# Fitting a nanobody to a hydrophobic patch on an NlpC/P60 protein

A phenylalanine sits near the end of a helix in the target, an NlpC/P60 family protein from Lachnospiraceae. The starting design, a nanobody, was modelled with several hydrophobic side chains gathered around that ring. All structures and binding effects described here came from computer prediction, with no laboratory testing.

The target: MQFVGNPYVYGGTSLTNGADCSGFVMSVYKNFGVSLPHSSSADRNVGTDVGGLENAQPGDIVCYTGHVGIYIGDGQIVHASTASTGIKISEADYRTPVAVRRVLP

The starting nanobody: QVQLQESGGGLVQAGGSLRLSCAASGRILIILISGWFRQAPGKEREFVATIMGFGGRQYYTDSVKGRFTISRDNAKNTVYLQMNSLKPDDTAVYYCAALALSLSTGGRLLLEIYWGQGTQVTVSS

Backbone model:
């Protein structure tokens, strides 16, 4: 039975709860049995910065201050907008991204 | 309702090859990540390989690098695991999994990890 209306997306990680981009990426890959290295310095980021939304491809992580989304193409992201509203599709530039990251080498 | 169906398992002698397939069906909008996992008797399920839904970037656990190749056919919505140079230690039930954005029967967006039922791979010495 699938979760309907649940603000947690999967694996106990929330897209809305202020996890930095590295924490979200590590949690996604942990659900797929992969532990990615995470620097304690917080200056290291997982994946490659692709230089902005114009270079985004589906699957890239769009990072905002205090929030993340998954790029799904056509200028759009999927994300959990609030705990009560659940999963939503929004324009990727509804806020100014701080980074766009492609997480597989 | 998204469903994943594995096929292609079986019995093979050491050094042989098998190709596993994982077909996805249902009201799928986008598959973000696909992967293969395996579980041998008495062991925990372990990660084998991952492929991004777009771009095709791949990741493998160390014990299968150079022997296994994950790939994707977008036209068939199918992910493959080509397993070469098989060893008895590769004996396991192999599961495919996908993180997918889909629609429920009520039209609500779902972002979930879906699992197949598994296919047995047995490598005899």
């Amino acid at each position: 039975m699938q979760f309907v209306g649940n603000p947690y997306v999967y694996g106990g990680t929330s897209l809305t709860n202020g996890a930095d981009c590295s924490g979200f990426v590590m949690s996604v890959y942990k659900n797929f049995g992969v532990s990615l290295p995470h620097s304690s310095s917080a200056d290291r980021n997982v994946g490659t910065d692709v230089g902005g939304l114009e270079n985004a491809q589906p699957g890239d992580i769009v990072c905002y201050t205090g929030h993340v989304g998954i790029y799904i193409g056509d200028g759009q992201i999927v994300h959990a907008s609030t705990a009560s509203t659940g999963i939503k599709i929004s324009e990727a530039d509804y806020r100014t991204p701080v980074a766009v990251r492609r997480v597989l080498p | 309702q998204v469903q994943l169906q594995e096929s292609g398992g079986g019995l093979v002698q050491a050094g042989g090859s098998l190709r596993l397939s994982c077909a996805a069906s249902g009201r799928i909008l986008i598959i973000l990540i696909s992967g293969w996992f395996r579980q041998a008797p008495g062991k925990e399920r372990e990660f084998v390989a991952t492929i991004m839904g777009f771009g095709g970037r791949q990741y493998y656990t160390d014990s299968v690098k150079g022997r296994f190749t994950i790939s994707r056919d977008n036209a068939k919505n199918t992910v493959y695991l080509q397993m070469n140079s098989l060893k008895p230690d590769d004996t396991a039930v192999y599961y495919c999994a996908a993180l997918a954005l889909s629609l429920s029967t009520g039209g609500r967006l779902l972002l979930e990890i879906y699992w197949g039922q598994g296919t047995q791979v047995t490598v005899s010495s």

Residues are numbered sequentially along each chain, without an antibody numbering scheme. The phenylalanine is target F32. Replacements were always in the binder, and each variant was built on and compared with the working design, the best found up to that point.

## The edges of the patch

The first variant combined L29R in CDR1 with L111F in CDR3. Binder L29 had no stable contact, while L111 rested against target Y10 and I87. Swapping in the pair gave a predicted stronger binder, which became the working design. F111 kept those neighbours and added target I70, whereas R29 only grazed target I89. The larger ring probably filled hydrophobic space better, though neither replacement was tested alone.

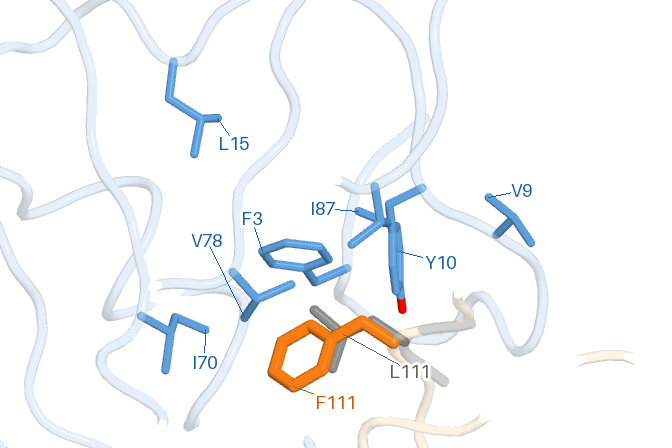
L111F near target Y10, I70 and I87, with the old side chain in gray, the new one in orange and target residues in blue. Only one of the repeated predictions is pictured each time, with dashes for its possible hydrogen bonds; the description keeps to bonds found in a majority of the models.

Y59F removed the hydroxyl from a CDR2 tyrosine that lay against target L104. This variant's predicted binding was about on par with the working design, which stayed. F59 had no lasting contact, suggesting that this packing contributed little.

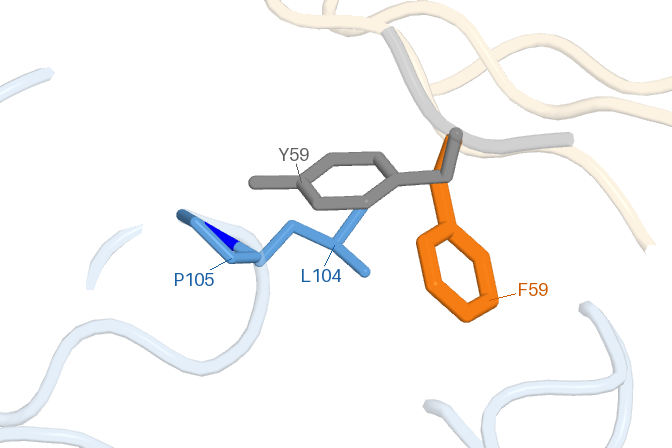
Y59F beside target L104 and P105.

## Around the helix and the strands

I33K in CDR1 came with T50N in CDR2. Binder I33 packed against target Y29 and F32, and T50 hydrogen-bonded to the backbone of F32. Predicted binding strength fell sharply, and the pair was dropped. The model found no reliable placement for the binder. A charge against aromatic rings could have been costly, as could disturbing the hydrogen bond.

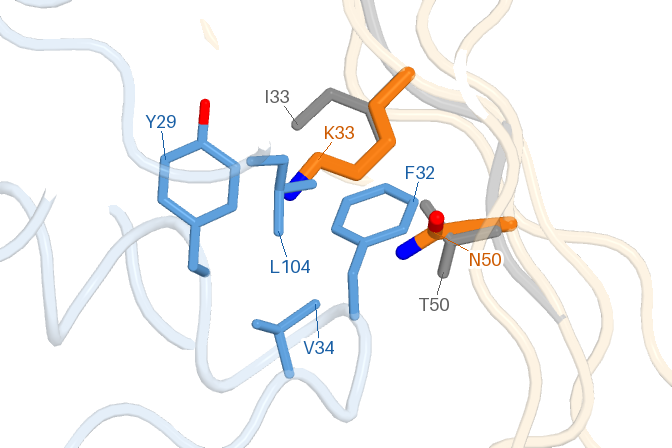
I33K and T50N laid onto the earlier design's pose, near target Y29 and F32.

L110V and F111V shortened adjacent CDR3 residues. L110 had no consistent partner, while F111 touched target Y10, I70 and I87. There was reason to expect much weaker binding, so the working design stayed. The bound arrangement became uncertain, plausibly because valine could not fill the ring's space.

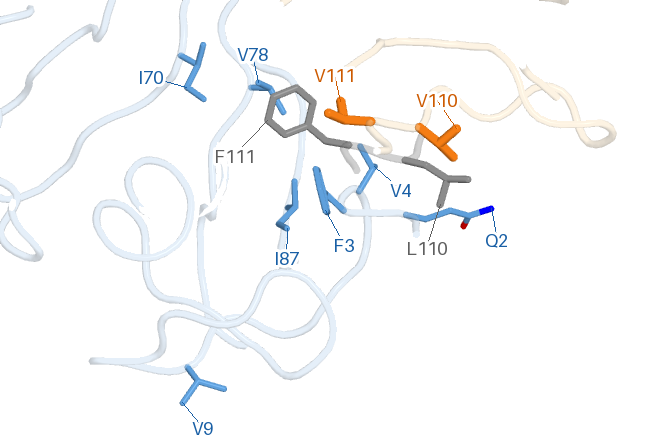
L110V and F111V near target F3, I70, V78 and I87.

## CDR2 and the target's C-terminus

G35S in CDR1 was paired with R57L in CDR2. Binder G35 brushed target F32, and R57 lay against target P105 and hydrogen-bonded to its backbone. With both in place, the binder was predicted to bind about as before, and neither was kept. The pose shifted, L57 met target L104, and S35 still only brushed F32. New packing elsewhere, on target P58 and I72, may have offset the lost bond.

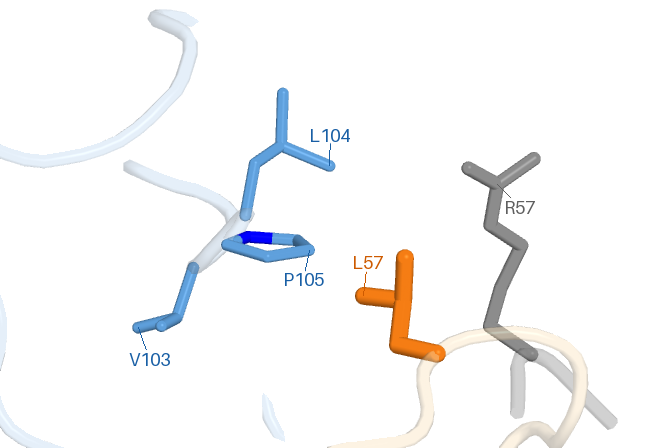
R57L beside target V103, L104 and P105.

R57S changed the same arginine on P105, while A98E changed a CDR3 alanine that skimmed target F32. The computed verdict was binding likely on par, leaving the working design unchanged. S57 hydrogen-bonded to the backbones of target L104 and P105, and E98 remained marginal to the interface. A small polar residue could apparently stand in for arginine.

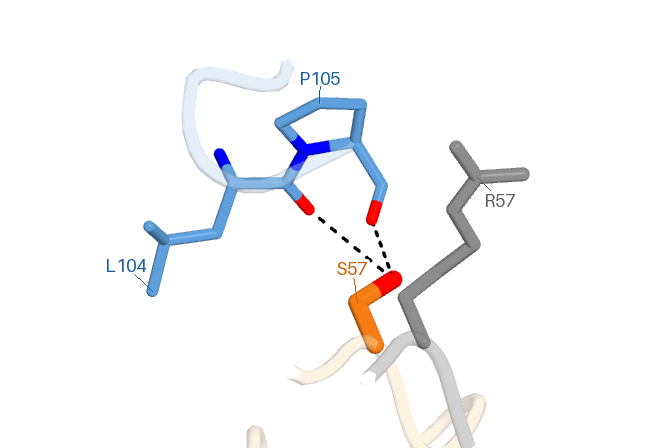
R57S beside target L104 and P105.

Next, R57M was combined with F111V, altering both the contact with target P105 and the ring on Y10, I70 and I87. Swapping these in left a far weaker predicted binder, which was discarded. No dependable pose emerged. Position 57 had tolerated other residues, and both variants carrying F111V fared badly, so the missing ring was the likelier cause.

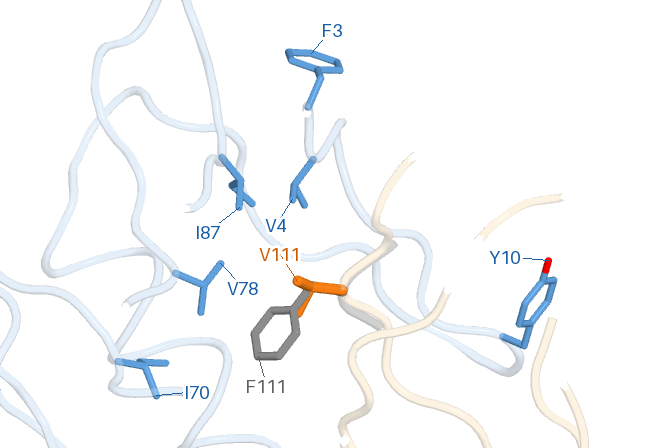
F111V near target Y10, I70, V78 and I87.

## CDR1 between the helix and the strands

R29V and L32D altered a binder arginine that grazed target I89 and a leucine that packed on target P58. This variant's predicted binding was far below that of the working design, and it was set aside. The model could not settle on a complex. Aspartate suits a nonpolar surface poorly, making L32D the natural suspect, although it was not isolated.

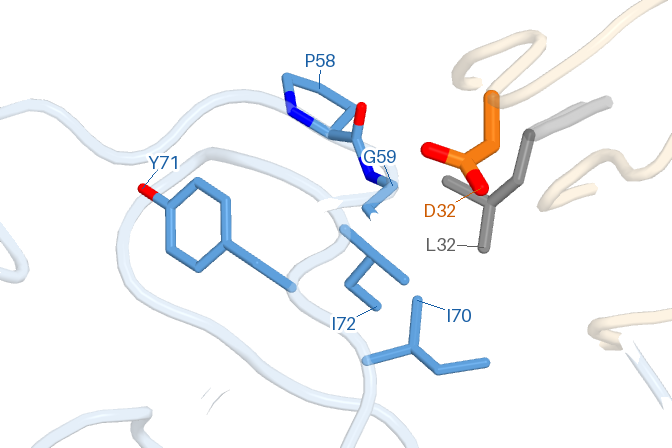
L32D near target P58, I70 and I72.

I33M put a flexible chain in place of the isoleucine on target Y29 and F32. Predicted binding strength held roughly steady, and isoleucine was retained. Methionine touched both rings too, apparently supplying equivalent hydrophobic contact.

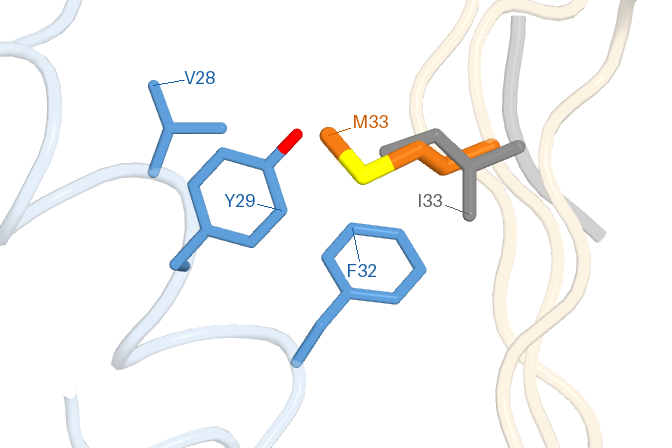
I33M beside target V28, Y29 and F32.

I33T tried a smaller, partly polar residue against the same rings. There was reason to expect neither stronger nor weaker binding, and the working design stood. Threonine kept target F32 but lost Y29, and binder R57 lost its bond to P105. Position 33 seemed forgiving of these uncharged side chains.

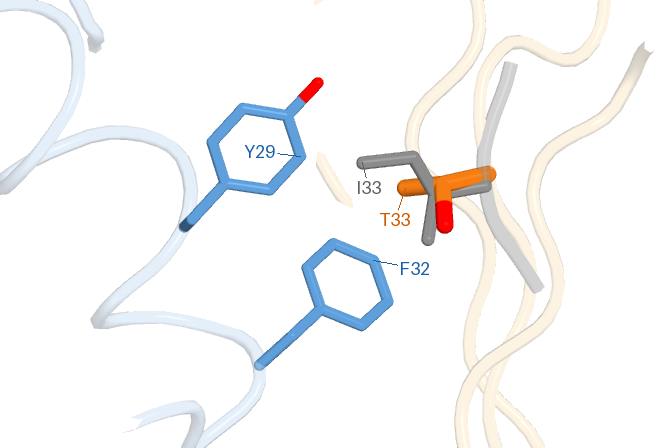
I33T beside target Y29 and F32.

## CDR3 and its neighbours

R57D reversed the charge beside target P105, and L109I reshaped a CDR3 leucine lying on target I87, K88 and I89. With both made, the binder was expected to hold the target much as before, and neither was carried forward. D57 packed against target L104 and P105, while I109 kept I87 and I89. Neither the arginine's charge nor the K88 contact appeared essential.

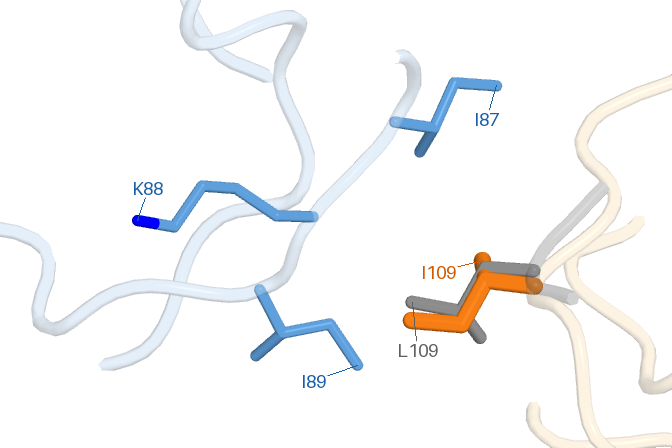
L109I beside target I87, K88 and I89.

E112G removed a CDR3 glutamate side chain that only just reached target Y10. The prediction was for much tighter binding, and this became the working design. G112 lay lightly against target M1, Q2 and F3. Elsewhere, binder I30 moved from target I72 to P58, F54 gained target Q57 and L99 gained V28, while L101 lost I89 and L109 lost I87. Glycine's own contacts were too slight to explain the gain. Its small size and flexibility probably let the loop settle along the target's N-terminus.

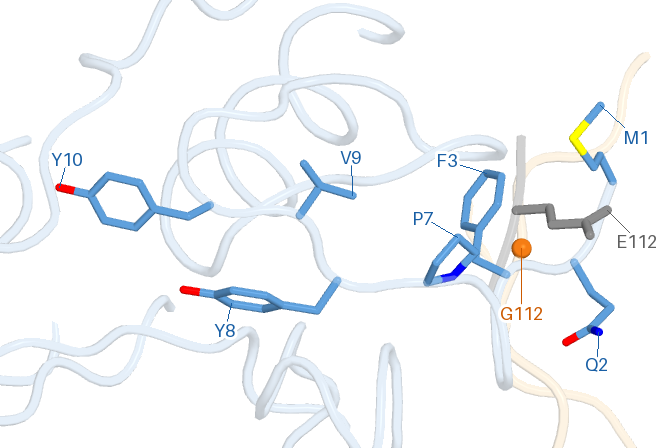
E112G near target M1, Q2, F3 and Y10.

I30P and G112K replaced the CDR1 isoleucine on target P58 and the glycine beside M1, Q2 and F3. Swapping them in produced a much weaker predicted binder, so both were dropped. No trustworthy pose remained. Proline may have distorted CDR1, or lysine may have restored unwelcome bulk at 112.

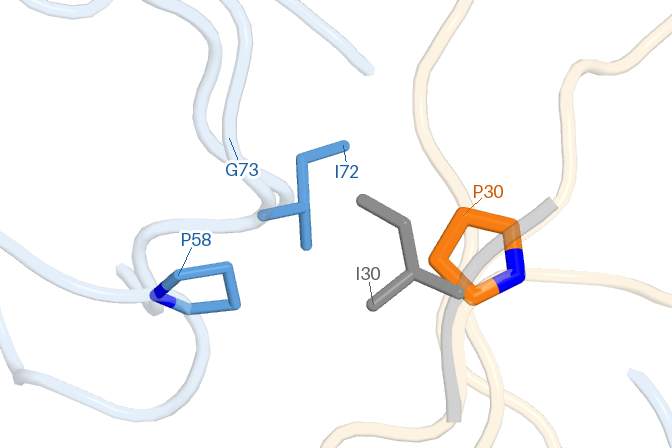
I30P laid onto the earlier design's pose, near target P58 and I72.

L99I and L110W changed CDR3 leucines, the first on target V28 and F32 and the second on target Q2. This variant's computed binding was far weaker than that of the working design, which stayed. I99 kept its partners, but W110 found no stable contact and the pose shifted. Binder F111 lost the packing and backbone hydrogen bond it had by then formed with target F3. The replacements seemed to have pulled CDR3 off the N-terminus, though their shares could not be separated.

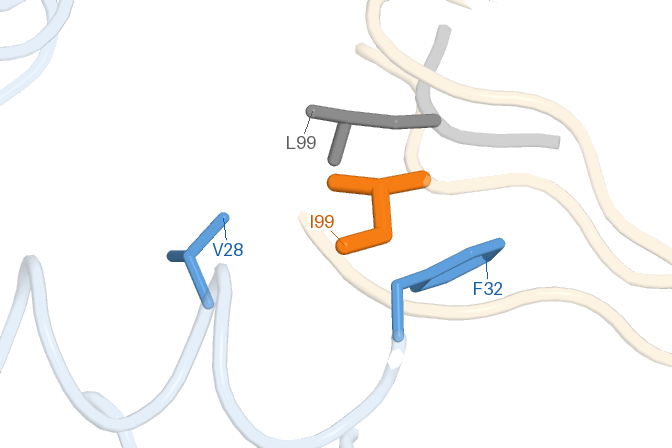
L99I beside target V28 and F32.

## The tip of CDR2

F54Y added a hydroxyl to a ring resting on target Q57 and P58. Predicted binding strength was largely unchanged, and phenylalanine remained. Y54 kept Q57 but lost P58, so the hydroxyl appeared to offer no net benefit.

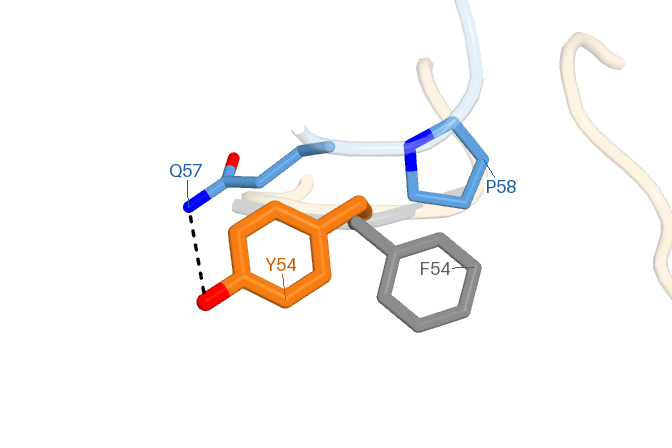
F54Y beside target Q57 and P58.

G55S came with R57G. Binder G55 had no regular contact. R57 now hydrogen-bonded to the backbones of target L104 and P105 and packed on P105 and R102, close to the latter's positive charge. There was reason to expect stronger binding, and the pair entered the working design. S55 took over the bond to L104 and the packing on P105, while G57 only skimmed them. Binder M52 also gained target Y29, and binder Y59 gained L104. The pair may have preserved a backbone anchor while relieving charge repulsion, though earlier variants lacking R57 had shown no gain.

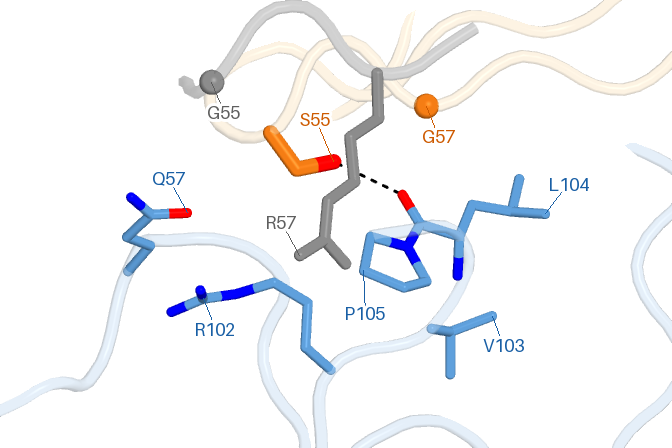
G55S and R57G near target R102, L104 and P105.

## The bases of CDR1 and CDR3

G35A enlarged the glycine that brushed target F32, and Y114V shrank a CDR3 tyrosine in light contact with target M1 and Q2. With both made, the binder was modelled to bind about as before, and the working design was kept. A35 packed on F32, but binder A97 lost that contact and V114 had no steady partner. One contact seemed simply to have been traded for another.

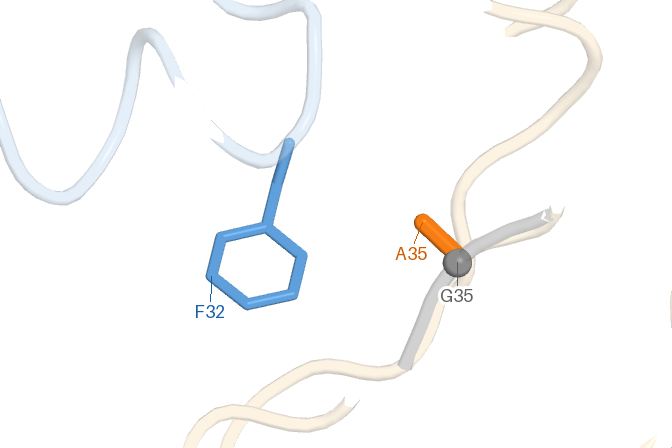
G35A beside target F32.

I113V trimmed a CDR3 isoleucine that packed on target F3, N31 and F32 and formed a backbone hydrogen bond with target M1. The computed verdict was looser binding, so isoleucine stayed. Valine kept the same partners and the bond, so the contacts alone did not explain the decline. The missing carbon may have left the space less snugly filled.

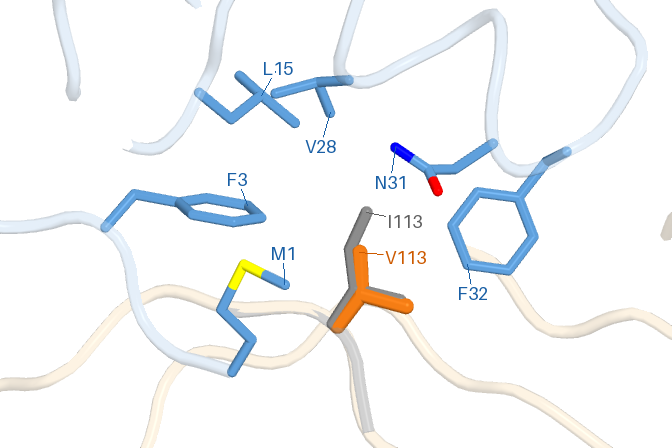
I113V near target M1, F3, N31 and F32.

## What this surface wants

The best design overall carried L29R, G55S, R57G, L111F and E112G. It had a confidently modelled interface and was predicted to bind far better than the start.

Its sequence: QVQLQESGGGLVQAGGSLRLSCAASGRIRIILISGWFRQAPGKEREFVATIMGFSGGQYYTDSVKGRFTISRDNAKNTVYLQMNSLKPDDTAVYYCAALALSLSTGGRLLFGIYWGQGTQVTVSS

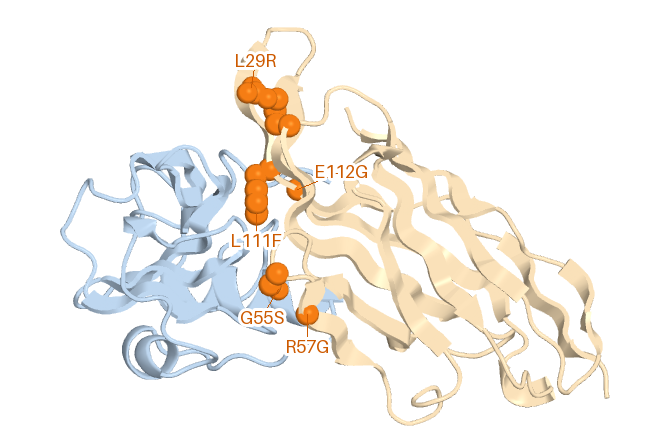
The whole final complex, with the target in pale blue, the binder in pale orange and side chains that differ from the start as orange spheres.

The predictions favored a largely hydrophobic collar around target F32, supplied by binder I33, F47, T50, A97, L99 and I113, with T50 also bonding to its backbone. Position 33 accepted methionine or threonine, but 113 preferred isoleucine to valine.

Along the target's N-terminus, they favored a large aromatic residue at binder 111, finally packed against target F3, F24, I72 and V78. Glycine suited 112, with the residues on either side making backbone hydrogen bonds to target F3 and M1. At the C-terminus, serine at 55 with glycine at 57 worked best, and nonpolar binder residues at 30, 32 and 54 covered target P58.

The predictions argued against shrinking F111 or giving 112 a long charged side chain. Charges at binder 32 or 33, asparagine at 50, proline at 30 and tryptophan at 110 also looked risky. Apart from the comparison of glutamate with glycine at 112, these warnings all came from paired replacements, so individual blame remained an inference.